# Fitting a helical minibinder to Lin1622

How does a binder cover exposed nonpolar side chains while accommodating the charged groups beside them? This site on the Lin1622 protein from Bacilli poses that problem: a largely helical surface mixes proline, tyrosine and isoleucine with histidine, lysine and arginine.

Target sequence: MEYIAHEVAEKLGITVPTLHYYEKAGLLPSIKRNSVGNRIYTEENIEWLYMIVLMREVGVPIREIRSYIQLLLKGPETIPERYQLVTQYKQSVEEKMKAMQTSLKWLGAKVNFYQEMMDTGENKPCRTFLEESELFRLKQAEEQK

Starting binder, 76 residues: FSPAFRRAKRKFIRAFNDFIDAGNDDEDEVEAIFDDFLDDVLDTLEVEGDNDAMIEVFLQMLERYEERYLRFAASQ

Co-folded model of the target and the binder:
Amino acid sequence: MEYIAHEVAEKLGITVPTLHYYEKAGLLPSIKRNSVGNRIYTEENIEWLYMIVLMREVGVPIREIRSYIQLLLKGPETIPERYQLVTQYKQSVEEKMKAMQTSLKWLGAKVNFYQEMMDTGENKPCRTFLEESELFRLKQAEEQK
Amino acid sequence: FSPAFRRAKRKFIRAFNDFIDAGNDDEDEVEAIFDDFLDDVLDTLEVEGDNDAMIEVFLQMLERYEERYLRFAASQ
């Protein structure tokens, strides 16, 4: 299956100029052109691009993406180095997820706090909530690590 | 940022604004405008060395201006 640039950009959620940058910056193997000069992308090109887009989304700087690609192109002897890099990226994502999960738990508890006030008619100040809350317990658990 | 990068940005913005102000929505012409900017930035990085902050600003500009072009072209 072959695709043109705007189809690839739509599939990956990026722009055509960004796609051209990845090619010209050496992050993507040379792309074939059809008889009128338009770039033609394969499924393999899209899989490669998806890896770049994913790394960008998790906050990997372009310089580090280039380094990873250079290791990939050198062949299987770089697998241990690539493993280390991907492990670091995974850890970074796990930290962001943990922070978001903490925020979600706090907001969920705050929603329940206001729900209770509406159900009972009892007006409780927000400081009382914090003293009794999962946020306080979460902070104590983190401090014991 | 470097004078070369600032010149590349001003040149690109002028060319893009002239293109839009003329009512032009030709896909090949706007692609050439973006490619010229891309070439200027790559030349700058080659001469001055890698600069992650410059690359991030550049990529954000590519995204913002492409969205403006697409919105403009859809209104024609």
């Amino acid at each position: 299956m072959e695709y043109i640039a705007h189809e690839v950009a739509e599939k990956l959620g990026i722009t055509v100029p960004t796609l051209h940058y990845y090619e010209k910056a050496g992050l993507l193997p040379s792309i074939k052109r059809n008889s009128v000069g338009n770039r033609i992308y394969t499924e393999e090109n899209i899989e490669w691009l998806y890896m770049i887009v994913l790394m960008r989304e998790v906050g990997v700087p372009i310089r580090e993406i280039r380094s990873y690609i250079q290791l990939l192109l050198k062949g299987p002897e770089t697998i241990p180095e690539r493993y280390q890099l991907v492990t670091q990226y995974k850890q970074s994502v796990e930290e962001k997820m943990k922070a978001m999960q903490t925020s979600l738990k706090w907001l969920g508890a705050k929603v329940n706090f206001y729900q209770e006030m509406m159900d009972t008619g009892e007006n409780k100040p927000c400081r009382t909530f914090l003293e009794e809350s999962e946020l306080f317990r979460l902070k104590q658990a983190e401090e014991q690590k | 940022f470097s004078p070369a990068f600032r010149r590349a940005k001003r040149k690109f913005i002028r060319a893009f604004n002239d293109f839009i102000d003329a009512g032009n929505d030709d896909e090949d012409e706007v692609e050439a405008i973006f490619d010229d900017f891309l070439d200027d930035v790559l030349d700058t990085l080659e001469v001055e060395g890698d600069n992650d902050a410059m690359i991030e600003v550049f990529l954000q500009m590519l995204e913002r201006y492409e969205e403006r072009y697409l919105r403009f072209a859809a209104s024609q």

All structures and binding outcomes here are computed predictions, and none comes from an experiment.

The starting design is our current lead. Its helix 2 lies against target His20, Tyr21 and Lys24, while its helix 3 runs from target Arg63 and Ile62, past Tyr21, to Pro17 and Thr15.

## Along helix 3

Q: What happens when I55N puts a polar amide in place of a branched hydrocarbon?

A: Predicted binding stays about the same. Binder Ile55 rests against target Ile62; asparagine keeps that contact and adds a hydrogen bond to target Tyr21. The bond may simply offset the loss of nonpolar surface. The current lead is unchanged.

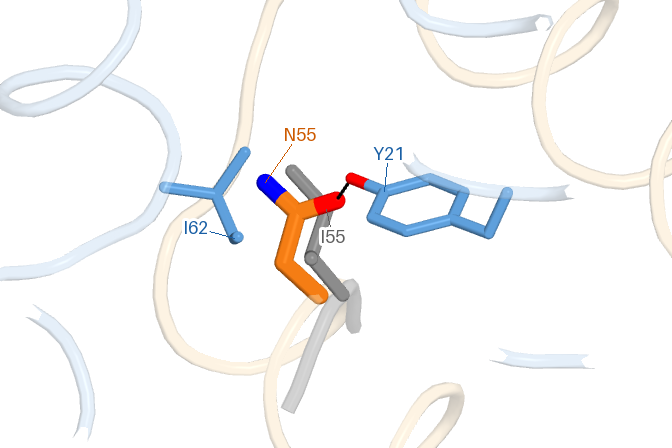
I55N, with the old side chain gray, the new one orange, and target Tyr21 and Ile62 blue. Only one of the repeated predictions is pictured each time, with dashes for its possible hydrogen bonds; the description keeps to bonds found in a majority of the models.

Q: How does L59H, a turn further along, compare?

A: This variant is far less likely to bind, by the model. Binder Leu59 sits against target Tyr21 and Ile62, and the histidine variant cannot be placed reliably. Burying a polar ring there is probably costly.

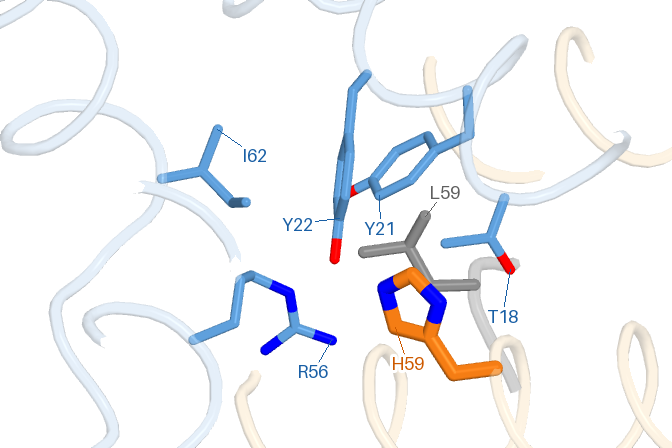
L59H beside target Tyr21, Arg56 and Ile62.

Q: What if D52W trades a charge for a large aromatic group?

A: The model sees little difference, so aspartate stays. Binder Asp52 forms a salt bridge with target Arg63, whereas tryptophan lies against Arg63 and Arg66, perhaps compensating for the lost charge pair.

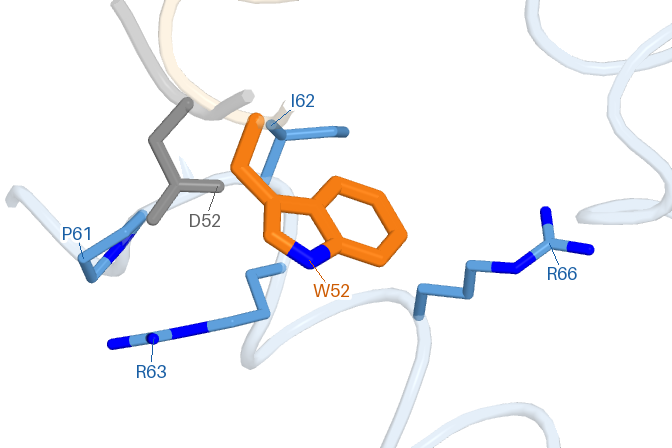
D52W with target Pro61, Arg63 and Arg66.

Q: What does L62P do?

A: It is predicted to diminish binding. Binder Leu62 contacts target Pro17, and no dependable arrangement emerges for the variant. Proline lacks the backbone amide hydrogen that a helix uses, so it may distort helix 3.

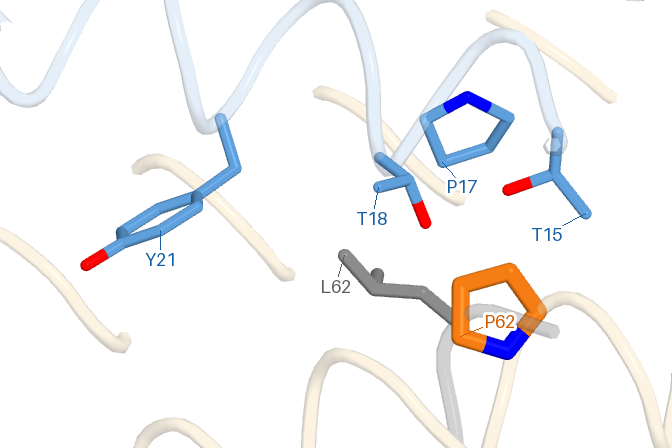
L62P near target Thr15, Pro17 and Tyr21.

Q: Back at position 55, how does I55Y fare?

A: Binding becomes much less likely, by the model. Isoleucine fits against target Ile62, but with tyrosine the binding geometry is uncertain. Since asparagine is tolerated, bulk is a likelier cause than polarity.

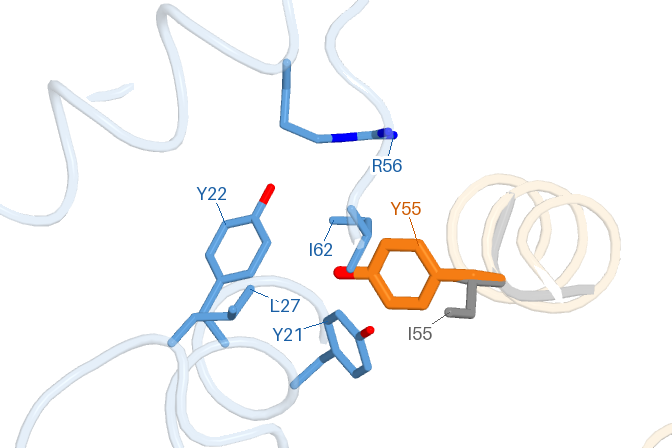
I55Y laid onto the earlier design's pose, with target Tyr21, Arg56 and Ile62.

Q: Does shortening an acid, with E66D, matter?

A: Predicted binding is essentially unmoved. Aspartate touches target Thr15 and Pro17 just as binder Glu66 does, suggesting that glutamate's full reach is unnecessary. The current lead keeps Glu66.

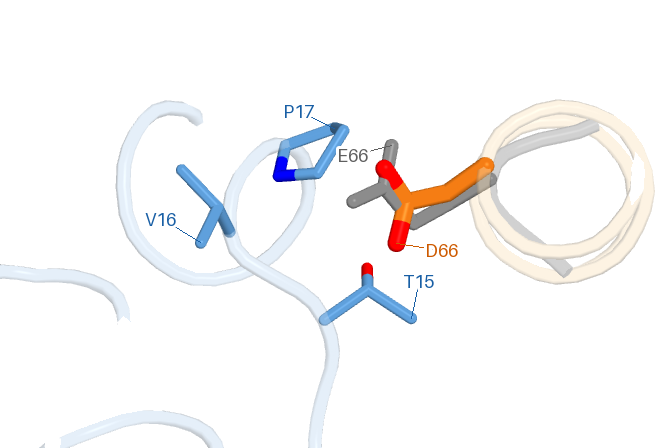
E66D beside target Thr15, Val16 and Pro17.

Q: And reversing that charge with E66R?

A: This is predicted to diminish binding sharply. Glutamate's contacts with target Thr15 and Pro17 give way to an uncertain placement. A positive charge may be unwelcome at a site already rich in basic residues.

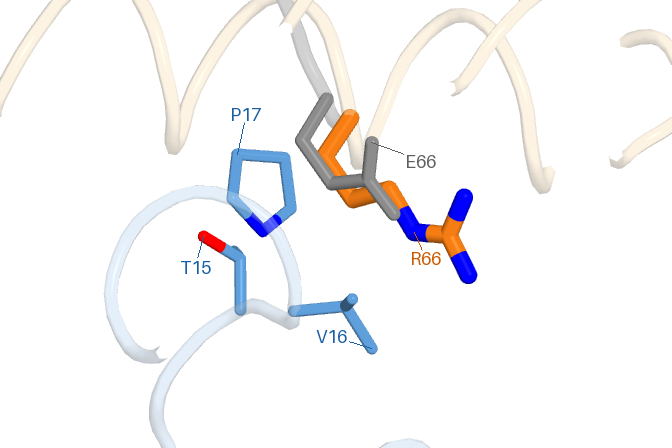
E66R beside target Thr15, Val16 and Pro17.

Q: What comes of L59F, a larger but still nonpolar replacement?

A: The variant is less likely to bind, by the model. Phenylalanine retains leucine's contacts with target Tyr21 and Ile62 and also reaches Thr18, Tyr22 and Arg56. Touching more residues need not mean fitting better, and the ring may crowd this spot. The starting design remains the current lead.

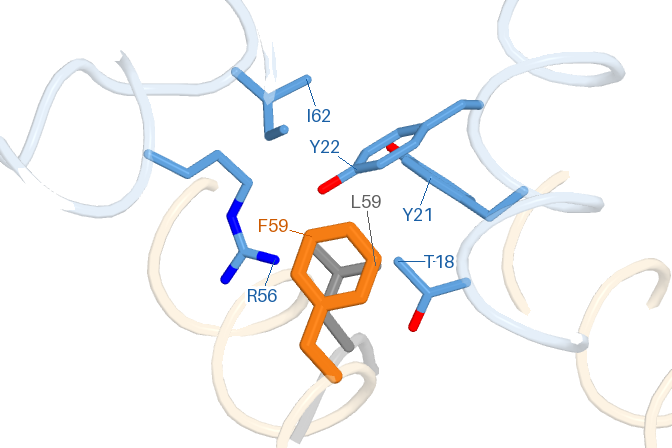
L59F among target Thr18, Tyr21, Tyr22, Arg56 and Ile62.

## The centre and its charged flanks

Q: On helix 2, what follows when L38S swaps leucine for a small polar residue?

A: The replacement is predicted to boost binding, and this variant becomes the current lead. Binder Leu38 touches target His20, Tyr21 and Lys24, while serine touches only Lys24. Elsewhere, binder Glu31 gains a hydrogen bond to target His20, Asp35 meets target Lys24, and Asp52 meets target Pro61. Removing bulk may let these polar groups settle closer.

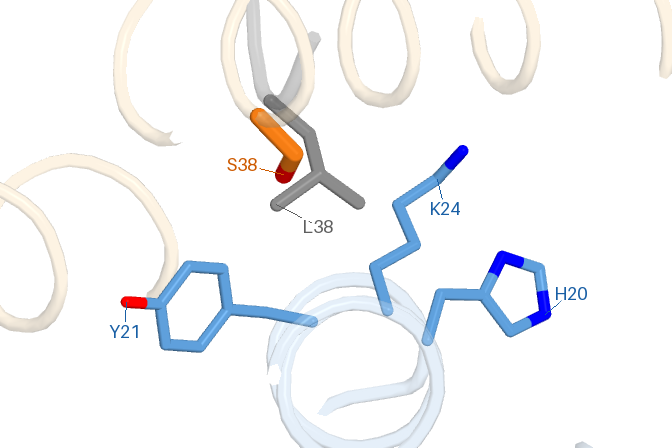
L38S facing target His20, Tyr21 and Lys24.

Q: With Ser38 carried forward, what does D52Y do on helix 3?

A: The model makes binding less likely. Aspartate's salt bridge to target Arg63 and contact with Pro61 are exchanged for a contact with Gly59. Unlike tryptophan earlier, tyrosine does not engage Arg63, which may explain the difference, although the two variants also differ at position 38.

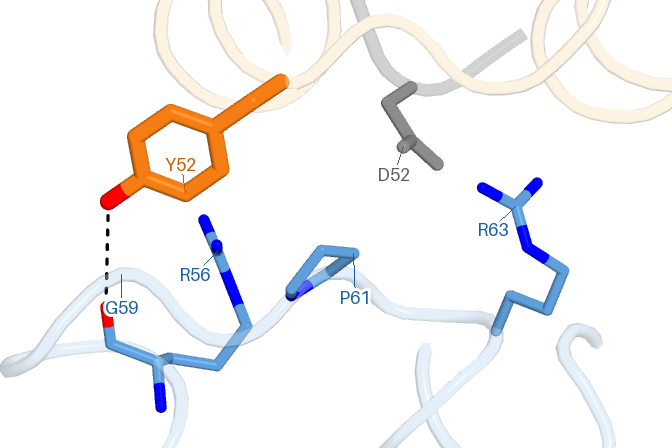
D52Y near target Gly59, Pro61 and Arg63.

Q: How much does one hydroxyl on helix 3 matter, added by F58Y?

A: It is predicted to diminish binding greatly. Either ring lies against target Tyr21, though binder Asp35 and Ser38 now lose touch with target Lys24. The hydroxyl may be buried without a partner, but the contacts do not account for so large an effect.

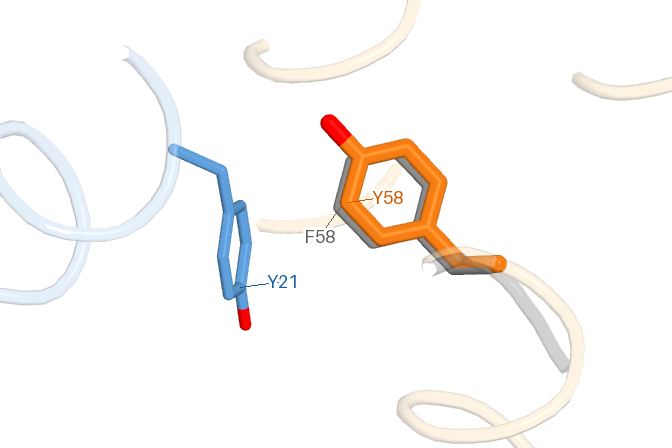
F58Y next to target Tyr21.

Q: What about D35Q, a longer, neutral side chain on helix 2?

A: By the model, this variant is far less likely to bind. Binder Asp35 hydrogen-bonds to target His20 and touches Lys24; glutamine does both and adds a hydrogen bond to Lys24. Losing the negative charge beside that lysine plausibly outweighs the new bond.

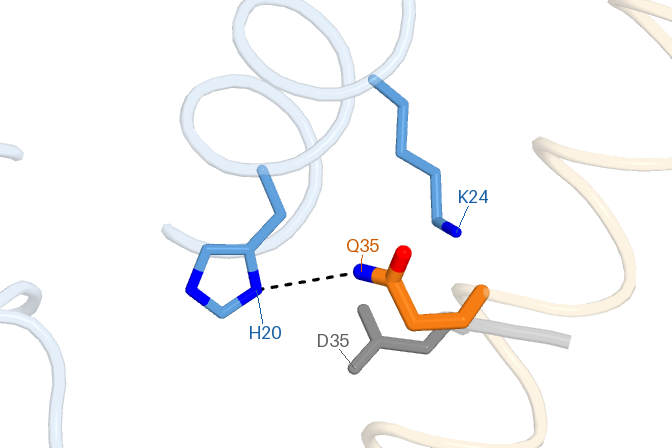
D35Q with target His20 and Lys24.

Q: And a nonpolar chain there, D35M?

A: Predicted binding diminishes, though less steeply. Methionine still touches target Lys24, but the hydrogen bonds from binder positions 35 and 31 to target His20 disappear. Both replacements point to a role for aspartate's charge, but the contacts leave unexplained why glutamine fares worse.

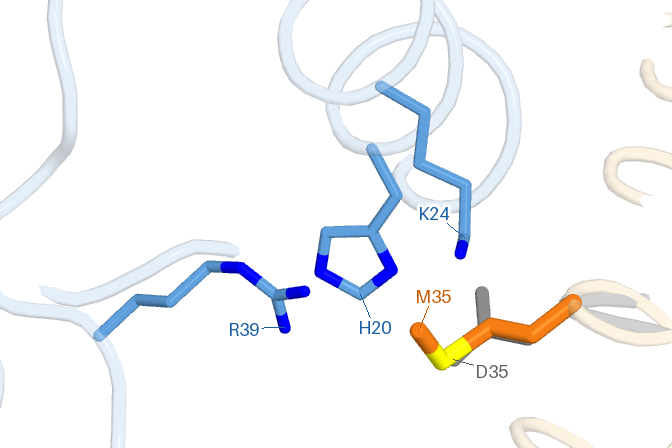
D35M with target His20, Lys24 and Arg39.

## Around target Pro17 and Tyr21

Q: Returning to helix 3, what does E66Y bring?

A: Binding is more likely, by the model, and Tyr66 joins Ser38 in the current lead. Tyrosine touches the same target residues as glutamate, Thr15 and Pro17. Aromatic rings often sit well against proline, so it may offer a better surface than either acid does, without arginine's positive charge.

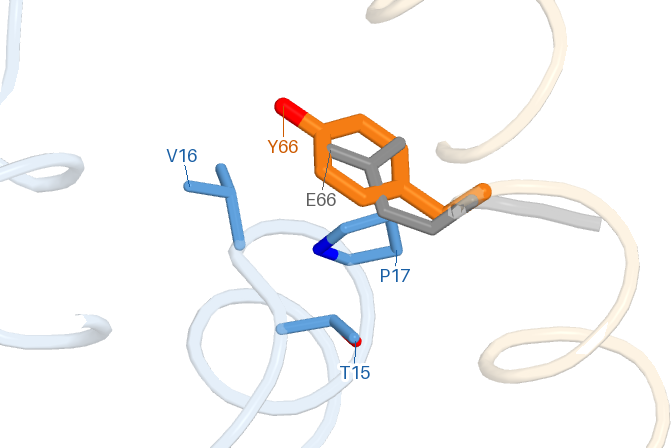
E66Y beside target Thr15, Val16 and Pro17.

Q: What does tyrosine do on helix 2, as S38Y?

A: It is predicted to diminish binding severely, so serine stays. Beyond serine's contact with target Lys24, tyrosine reaches His20 and Pro17 and hydrogen-bonds to the Pro17 backbone. However, binder Glu31 and Asp35 lose their hydrogen bonds to target His20. As with leucine, bulk here seems to interfere with neighbouring polar contacts.

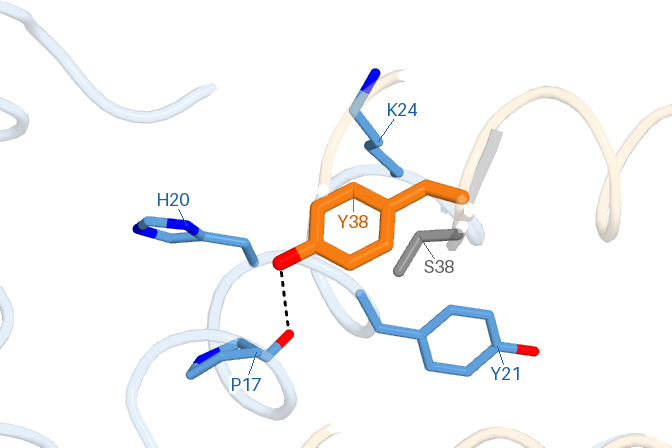
S38Y among target Pro17, His20, Tyr21 and Lys24.

Q: What if I55E places an acid on helix 3?

A: The model predicts a boost in binding, and the replacement is kept. Glutamate preserves isoleucine's contact with target Ile62, lies along Tyr21 and hydrogen-bonds to it. Binder Ser38 now touches target Tyr21 too. Asparagine also bonds to Tyr21, without benefit in the starting design, so glutamate's longer chain or its charge near the target's arginines may make the difference.

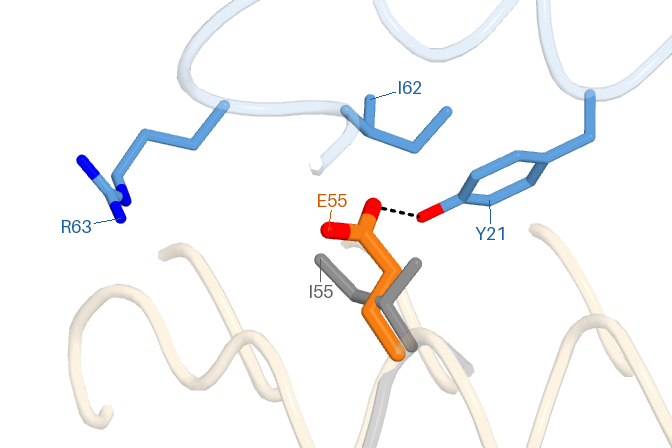
I55E with target Tyr21, Ile62 and Arg63.

## The whole interface

The best design overall combines L38S, E66Y and I55E. By the model it is far more likely to bind than the start, and its interface is predicted with confidence.

Final sequence: FSPAFRRAKRKFIRAFNDFIDAGNDDEDEVEAIFDDFSDDVLDTLEVEGDNDAMEEVFLQMLERYYERYLRFAASQ

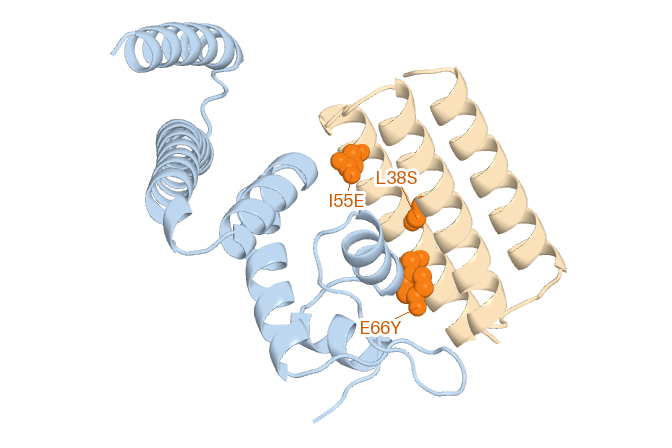
The final complex, with the target pale blue, the binder pale orange, and the side chains from L38S, I55E and E66Y as orange spheres.

So what does this target want? The predictions favor a closely fitted nonpolar centre, with binder Leu42, Phe58 and Leu59 against target Tyr21, and binder Phe34, Leu62 and an aromatic Tyr66 against target Pro17. They favor a small side chain at position 38, and at 55 a glutamate that both lies along target Tyr21 and hydrogen-bonds to it.

Acids line the modelled rim: binder Asp35 bonds to target His20, while Asp39, Asp52 and Glu56 pair with target Lys24, Arg63 and Arg56, respectively. Positions 34, 39, 42 and 56 are never varied, so their roles rest on modelled contacts alone.

The predictions disfavor bulk at 38, tyrosine at 52, 55 or 58, histidine or phenylalanine at 59, proline at 62, arginine at 66, and loss of the acid at 35, even when such a replacement adds contacts.